# Fitting a helical minibinder to a MarR family regulator

This site on an actinomycete transcriptional regulator of the MarR family poses a mixed chemical problem. Arginine and lysine side chains lie among hydrophobic groups and loop backbone, so a binder must accommodate charge, cover nonpolar surface and compensate polar groups for the water it displaces. All structures and changes in binding described here are computed, not measured.

Target sequence: MTVTAVKVHDIIHDPPLIDVVGATVLVDRLWPRGVAKTQFTPDYWLKDVAPSTELRKWFGHEPARFTEFRERYLAELDAAYSAGSQELHELMSLVESGDVVLVYAAHSRTCNHAIVLEEWLSAPKDGSE

Starting binder, 80 residues: GPKMSMFELMEIMAKKNPEFAKLYNKYAPYFEKKKSKKLYQKFLKALEDNKLDDTFDDFLEEAEEEGYEYADLFDEYLAQ

The two are predicted to dock like this:
């Protein structure tokens, strides 16, 4: 079972740039810009797993802020999981049952929230169902 | 929530961000007049090349949080 973060453009490219294996989960709060819903139909759109708007706004996609962004987003995920977030528990269940592709639109392939979410999903969880 | 066109949102952003305004003013007359997916994609590419794509998405997220509704021009152009 694997979790992979994939940029949406690579999925919708003609011809496709990647072989998508597993459940596709869009993890952005917004629908990707310039991507028609007829071009991309994710299996799930879990926008509440994305960073809070306040955190994303503070981050501003600045690479120098990524280390602190990662720490704060992991904390948001821990808090949401402990509070019983339905979407986050659904995502955990998908990962437990098969391969998952986390789909994102962010410019940077290395300093984005999907990479952090992938890390969080791979880490052991006390009290995991 | 109140509806806004994507052009109205981009006009607002152009007033706040000079680098965005430069690209918007260069491309918008052409893709708006022709309703061209290809020209809109060139604008989006220009935003990405200038590292304004995420900034634009952040602005749109704020608009949605304030309750505004809008449709992406890409959906409108492809649906035709």
């Amino acid at each position: 079972m694997t979790v992979t973060a994939v940029k949406v453009h690579d999925i919708i490219h003609d011809p496709p740039l990647i072989d998508v294996v597993g459940a596709t989960v869009l993890v952005d709060r917004l629908w990707p810009r310039g991507v028609a819903k007829t071009q991309f139909t994710p299996d799930y759109w879990l926008k509440d797993v994305a960073p809070s708007t306040e955190l994303r706004k503070w981050f501003g996609h600045e690479p120098a802020r990524f280390t602190e962004f990662r720490e704060r987003y992991l904390a948001e995920l821990d808090a949401a999981y402990s509070a019983g977030s339905q979407e986050l528990h659904e995502l955990m269940s998908l990962v437990e049952s098969g391969d998952v592709v986390l789909v994102y639109a962010a410019h940077s392939r290395t300093c984005n929230h999907a990479i952090v979410l992938e890390e969080w999903l791979s880490a052991p969880k006390d009290g995991s169902e | 929530g109140p509806k806004m066109s994507m052009f109205e949102l981009m006009e607002i952003m152009a007033k706040k961000n000079p680098e965005f305004a430069k690209l918007y003013n260069k491309y918008a007359p052409y893709f708006e007049k022709k309703k061209s997916k290809k020209l809109y994609q060139k604008f989006l590419k220009a935003l990405e090349d200038n590292k304004l794509d995420d900034t634009f998405d952040d602005f749109l997220e704020e608009a949605e949080e304030e309750g505004y509704e809008y449709a992406d021009l890409f959906d409108e152009y492809l649906a035709q």

Each variant is made from, and compared with, the best design so far, called the template.

## E69D

The E69D variant is predicted to bind on par with the template, which stays. Neither glutamate nor the shorter aspartate at this binder loop position keeps in contact with the target. The binder shifts, gaining salt bridges to target Arg33 and Lys37 while losing one to Lys57, among other exchanges that apparently balance.

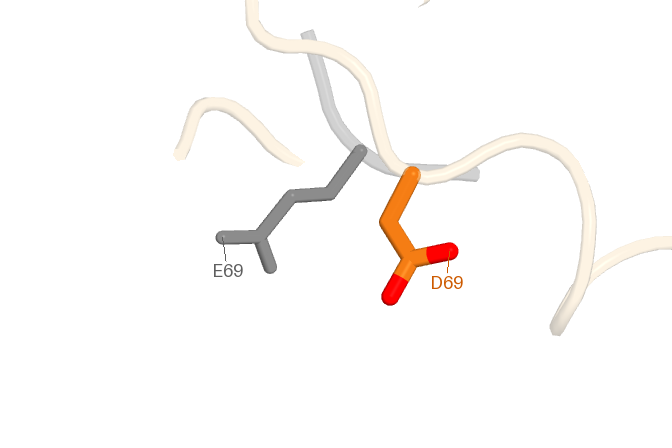
E69D, with the old side chain gray and the new orange; target residues, blue in close-ups, are too distant to appear here. These views use one predicted model apiece and draw its polar contacts as dashes; some don't hold up in repeat predictions, and the text doesn't count them.

## D54E

D54E is expected to leave binding as is, and is not kept. In binder helix 4, Glu54 preserves the aspartate's hydrogen bond and packing with target His61 but loses the bond to the backbone of target His107, which therefore seems dispensable.

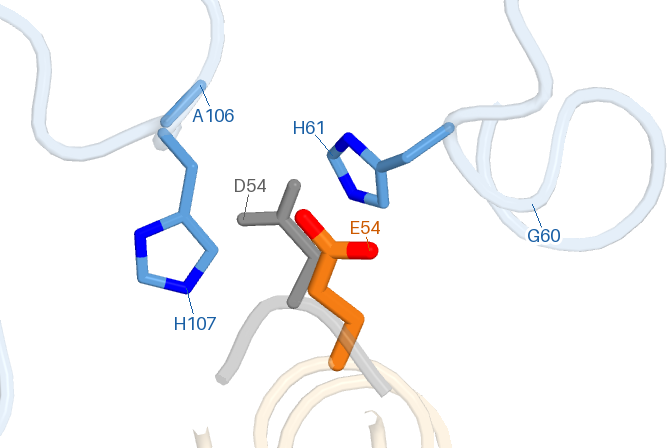
D54E beside target Gly60, His61, Ala106 and His107.

## Y40R

For Y40R, predicted affinity declines from the template's, so tyrosine stays. Binder Tyr40, in helix 3, only grazes target Arg33. An arginine could repel that residue or unsettle the binder's fold, but the variant cannot be placed reliably, so contacts offer no explanation.

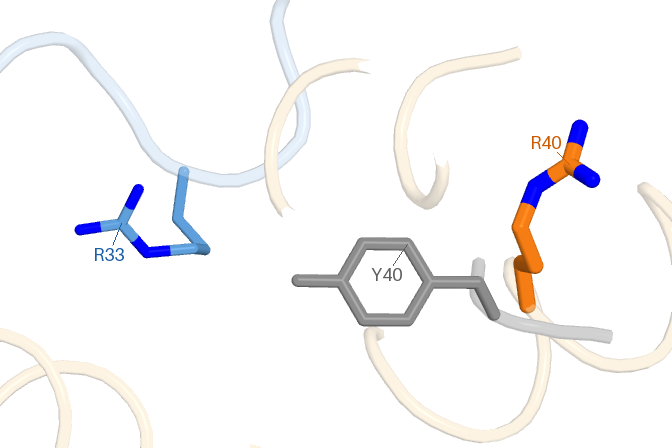
Y40R overlaid on the template's pose, near target Arg33.

## E61L

Note that E61L is expected to leave the complex about as stable, and the template stands. Binder Glu61, in helix 4, forms salt bridges with target Arg29 and Arg56 and a hydrogen bond with Thr53. Leucine keeps only the packing against target Arg29 and Leu30. Charged groups pay to shed water, so nonpolar contact may be worth about as much here.

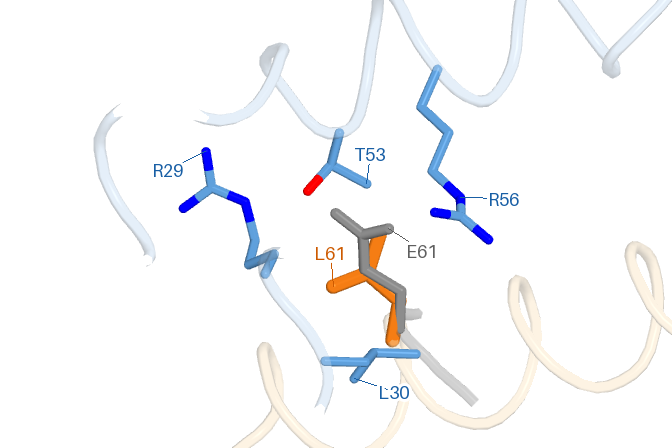
E61L among target Arg29, Leu30, Thr53 and Arg56.

## Y24F and F74Q

If Y24F and F74Q are introduced, predicted binding improves, and this variant becomes the template. Binder position 24, in helix 2, has no lasting target contact either way. In helix 5, Phe74 rests against target Gly34 and Ala36, whereas Gln74 hydrogen-bonds to the backbone of target Pro32, Gly34 and Val35. Binder Glu48 and Asp53 also gain salt bridges to target Arg33. An amide satisfying exposed backbone is a plausible cause, though neither mutation is tested alone.

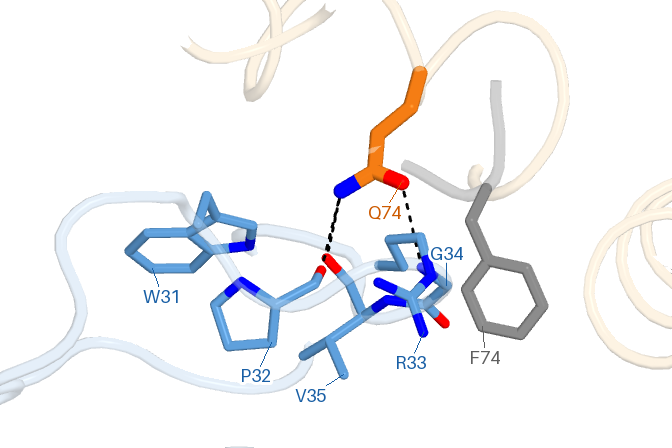
F74Q beside the target loop from Trp31 to Val35.

## L78F

The L78F variant is modelled to bind more weakly than the template and is dropped. Binder Leu78, in helix 5, lies against target Gly34, Val35 and Ala36, while phenylalanine holds no persistent contact. The rigid ring may fit this loop poorly, giving up packing without replacing it.

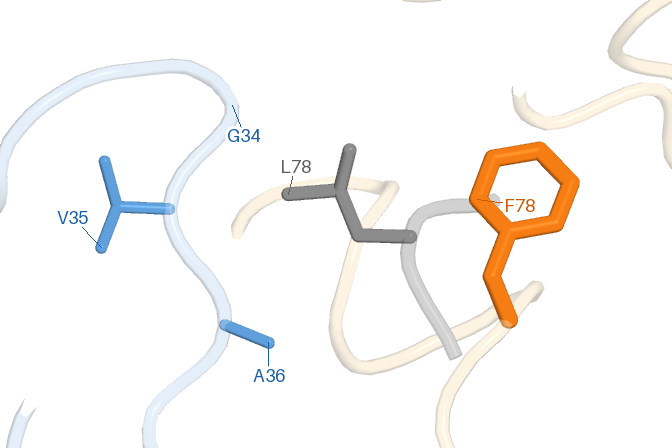
L78F near target Gly34, Val35 and Ala36.

## L78E

L78E is expected to make little difference to binding, so leucine remains. Glutamate also gives up the loop packing, but hydrogen-bonds to target Thr38. The changes elsewhere match those with phenylalanine, suggesting that this bond makes up the loss.

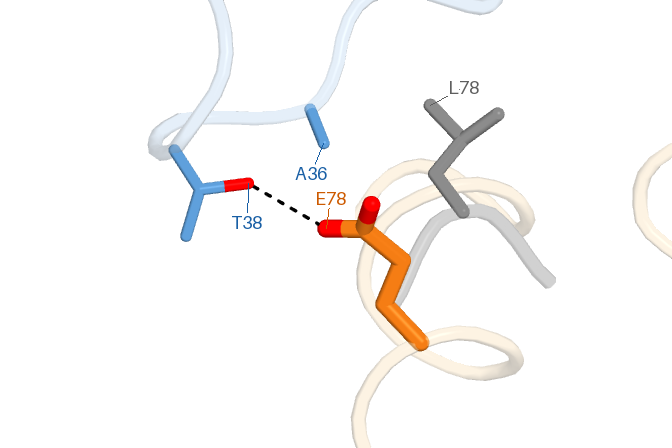
L78E near target Ala36 and Thr38.

## D53W

For D53W, predicted affinity falls far below the template's, and the mutation is discarded. Binder Asp53, in helix 4, pairs with the charge of target Arg33. Tryptophan instead leans on that arginine and makes a backbone hydrogen bond, while binder Glu48 loses its own salt bridge to it. Added bulk probably cannot replace charge compensation here.

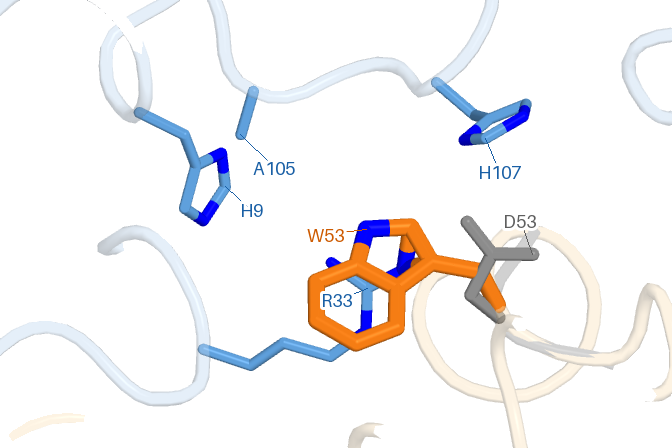
D53W among target His9, Arg33, Ala105 and His107.

## Y70S

Note that Y70S is expected to strengthen the complex, and it joins the template. In binder helix 5, Tyr70 covers target Leu30 and Trp31; serine instead hydrogen-bonds to the Trp31 backbone. Binder Glu61 regains a salt bridge to target Arg29, and binder Glu64 settles against target Leu30. A small polar side chain may reach the backbone while letting neighboring residues seat better.

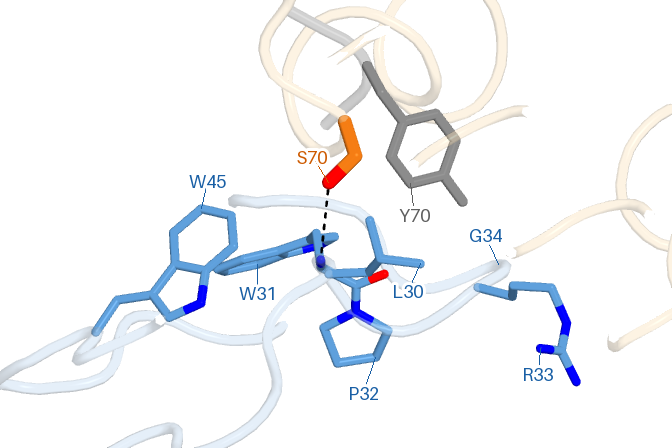
Y70S beside target Leu30 through Gly34 and Trp45.

## S70M

If S70M is introduced, predicted binding is severely impaired, so serine stays. Methionine touches target Trp31 but loses the backbone bond, and binder Asp75 lets go of target Lys37. As with tyrosine, a larger packing group seems a poor substitute for a closely placed hydroxyl.

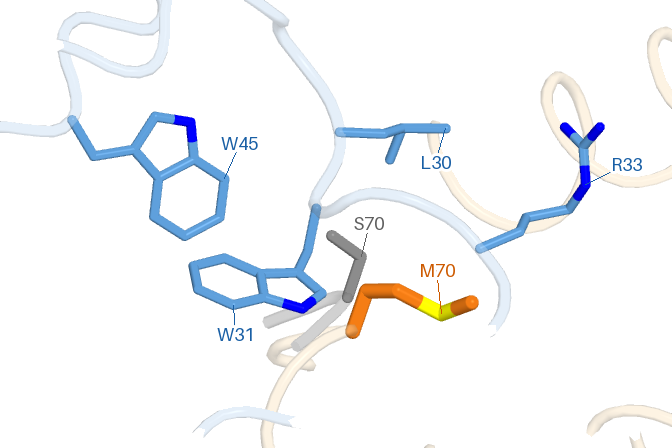
S70M among target Leu30, Trp31, Arg33 and Trp45.

## A71G

The A71G variant is predicted to bind more strongly than the template and replaces it. Binder Ala71, in helix 5, presses on target Trp31 and Lys37, which glycine scarcely reaches. Binder Glu69 now forms a salt bridge with target Lys37 and rests on Trp45, although the bridge from binder Glu61 to target Arg29 goes. Glycine usually costs helix stability, but removing the methyl may give the adjacent binder loop room to engage.

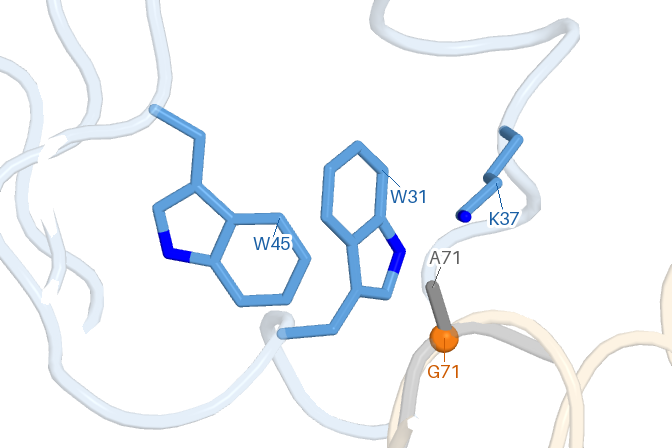
A71G near target Trp31, Lys37 and Trp45.

## E61D and S70H

E61D with S70H is expected to weaken binding greatly, and neither is kept. Binder Asp61 bridges to target Arg29 in place of Arg56. Binder His70 contacts target Leu30 but lacks serine's bond to the Trp31 backbone, and binder Glu69 leaves target Trp45. Bulk at position 70 is a reasonable suspect, though this pair alone cannot assign blame.

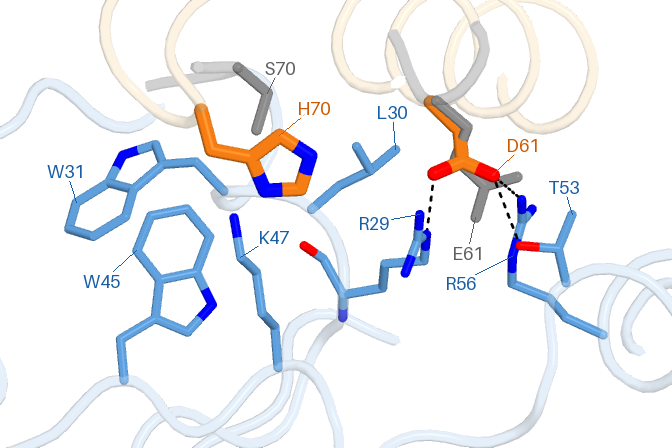
E61D and S70H with target residues including Arg29, Leu30, Trp31 and Arg56.

## D58E and L78Q

For D58E with L78Q, computed affinity drops steeply, leaving the template in place. In binder helix 4, Asp58 forms a salt bridge with target Arg56, whereas the longer glutamate merely brushes target Lys57. Binder Gln78 loses contact with target Val35 but bonds to the Ala36 backbone. The lost bridge may matter, but the mutations' effects cannot be separated.

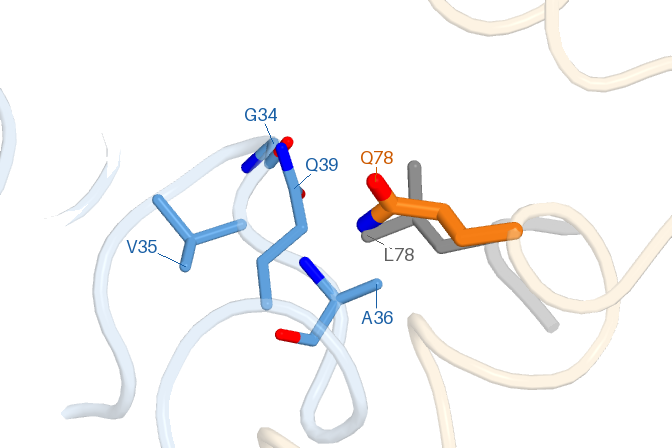
L78Q beside target Gly34, Val35, Ala36 and Gln39.

## E69D and D75E

Note that E69D with D75E is expected to weaken the complex sharply, so both are dropped. Binder Asp69 keeps the salt bridge to target Lys37 but no longer lies on Trp45. In binder helix 5, Glu75 keeps the bond to the target Lys37 backbone but loses the packing there. Charge is conserved, which points to side-chain length. E69D looked harmless earlier, but position 69 was then out of contact, so either mutation could be responsible.

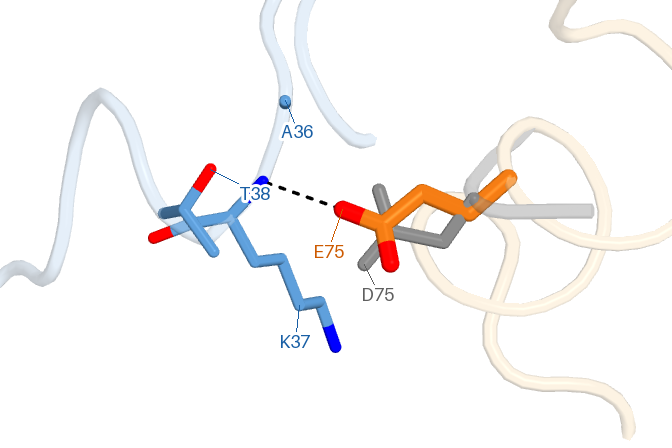
D75E beside target Ala36, Lys37 and Thr38.

## E61D

If E61D is introduced alone, predicted binding is essentially unchanged, and the template stays. Aspartate retains contact with target Leu30 and the bridge to Arg56, adding a bridge to Arg29 while leaving Thr53. This tolerance implicates histidine in the earlier loss with E61D and S70H.

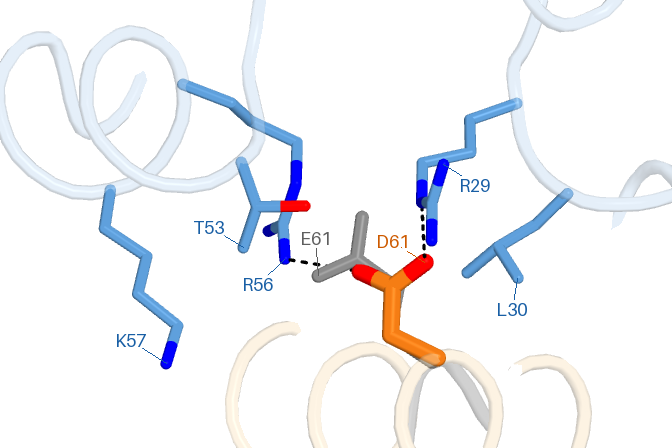
E61D among target Arg29, Leu30, Thr53, Arg56 and Lys57.

## L44W and E61K

The variant with L44W and E61K is modelled to bind far more weakly than the template and is set aside. In binder helix 3, Trp44 contacts target Arg33 as leucine does, but binder Phe56 loses its contact there. Binder Lys61 forfeits the bridge to target Arg56 and hardly reaches Leu30. Crowding by tryptophan and repulsion of lysine are both plausible causes.

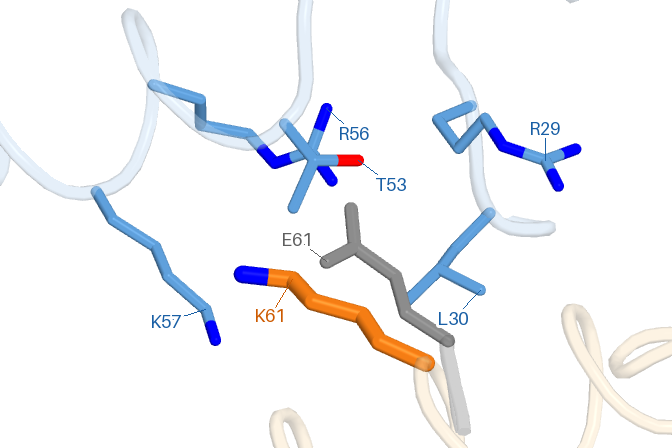
E61K among target Arg29, Leu30, Thr53, Arg56 and Lys57.

## The resulting design

The best design carries Y24F, Y70S, A71G and F74Q. It is predicted to bind far better than the starting binder, with a confidently modelled interface.

Final sequence: GPKMSMFELMEIMAKKNPEFAKLFNKYAPYFEKKKSKKLYQKFLKALEDNKLDDTFDDFLEEAEEEGYESGDLQDEYLAQ

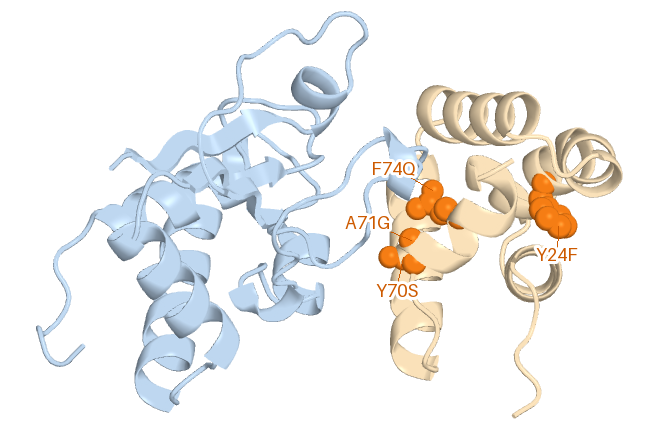
The final complex, with the target pale blue, the binder pale orange and the mutated side chains as orange spheres.

## What this target wants

The predictions favor an acidic binder face: Asp53 and Asp57 meet target Arg33, Asp58 and Glu61 meet target Arg56, and Glu69 and Asp72 meet target Lys37. Nonpolar support comes from binder Leu44 and Phe56 against target Arg33, and binder Leu60 against target Leu30.

Along the target loop, they favor compact or hydrogen-bonding binder residues: serine at 70 for the target Trp31 backbone, glycine at 71 and, probably, glutamine at 74 for the target Gly34 backbone. Binder position 61 tolerates leucine or aspartate in the templates tried, and 78 accepts leucine or glutamate.

They disfavor bulk at binder position 70, tryptophan at 53, phenylalanine at 78 and arginine at 40. Paired mutations also caution against tryptophan at 44 with lysine at 61, and against treating aspartate and glutamate as interchangeable at 58, 69 and 75, where reach may matter as well as charge.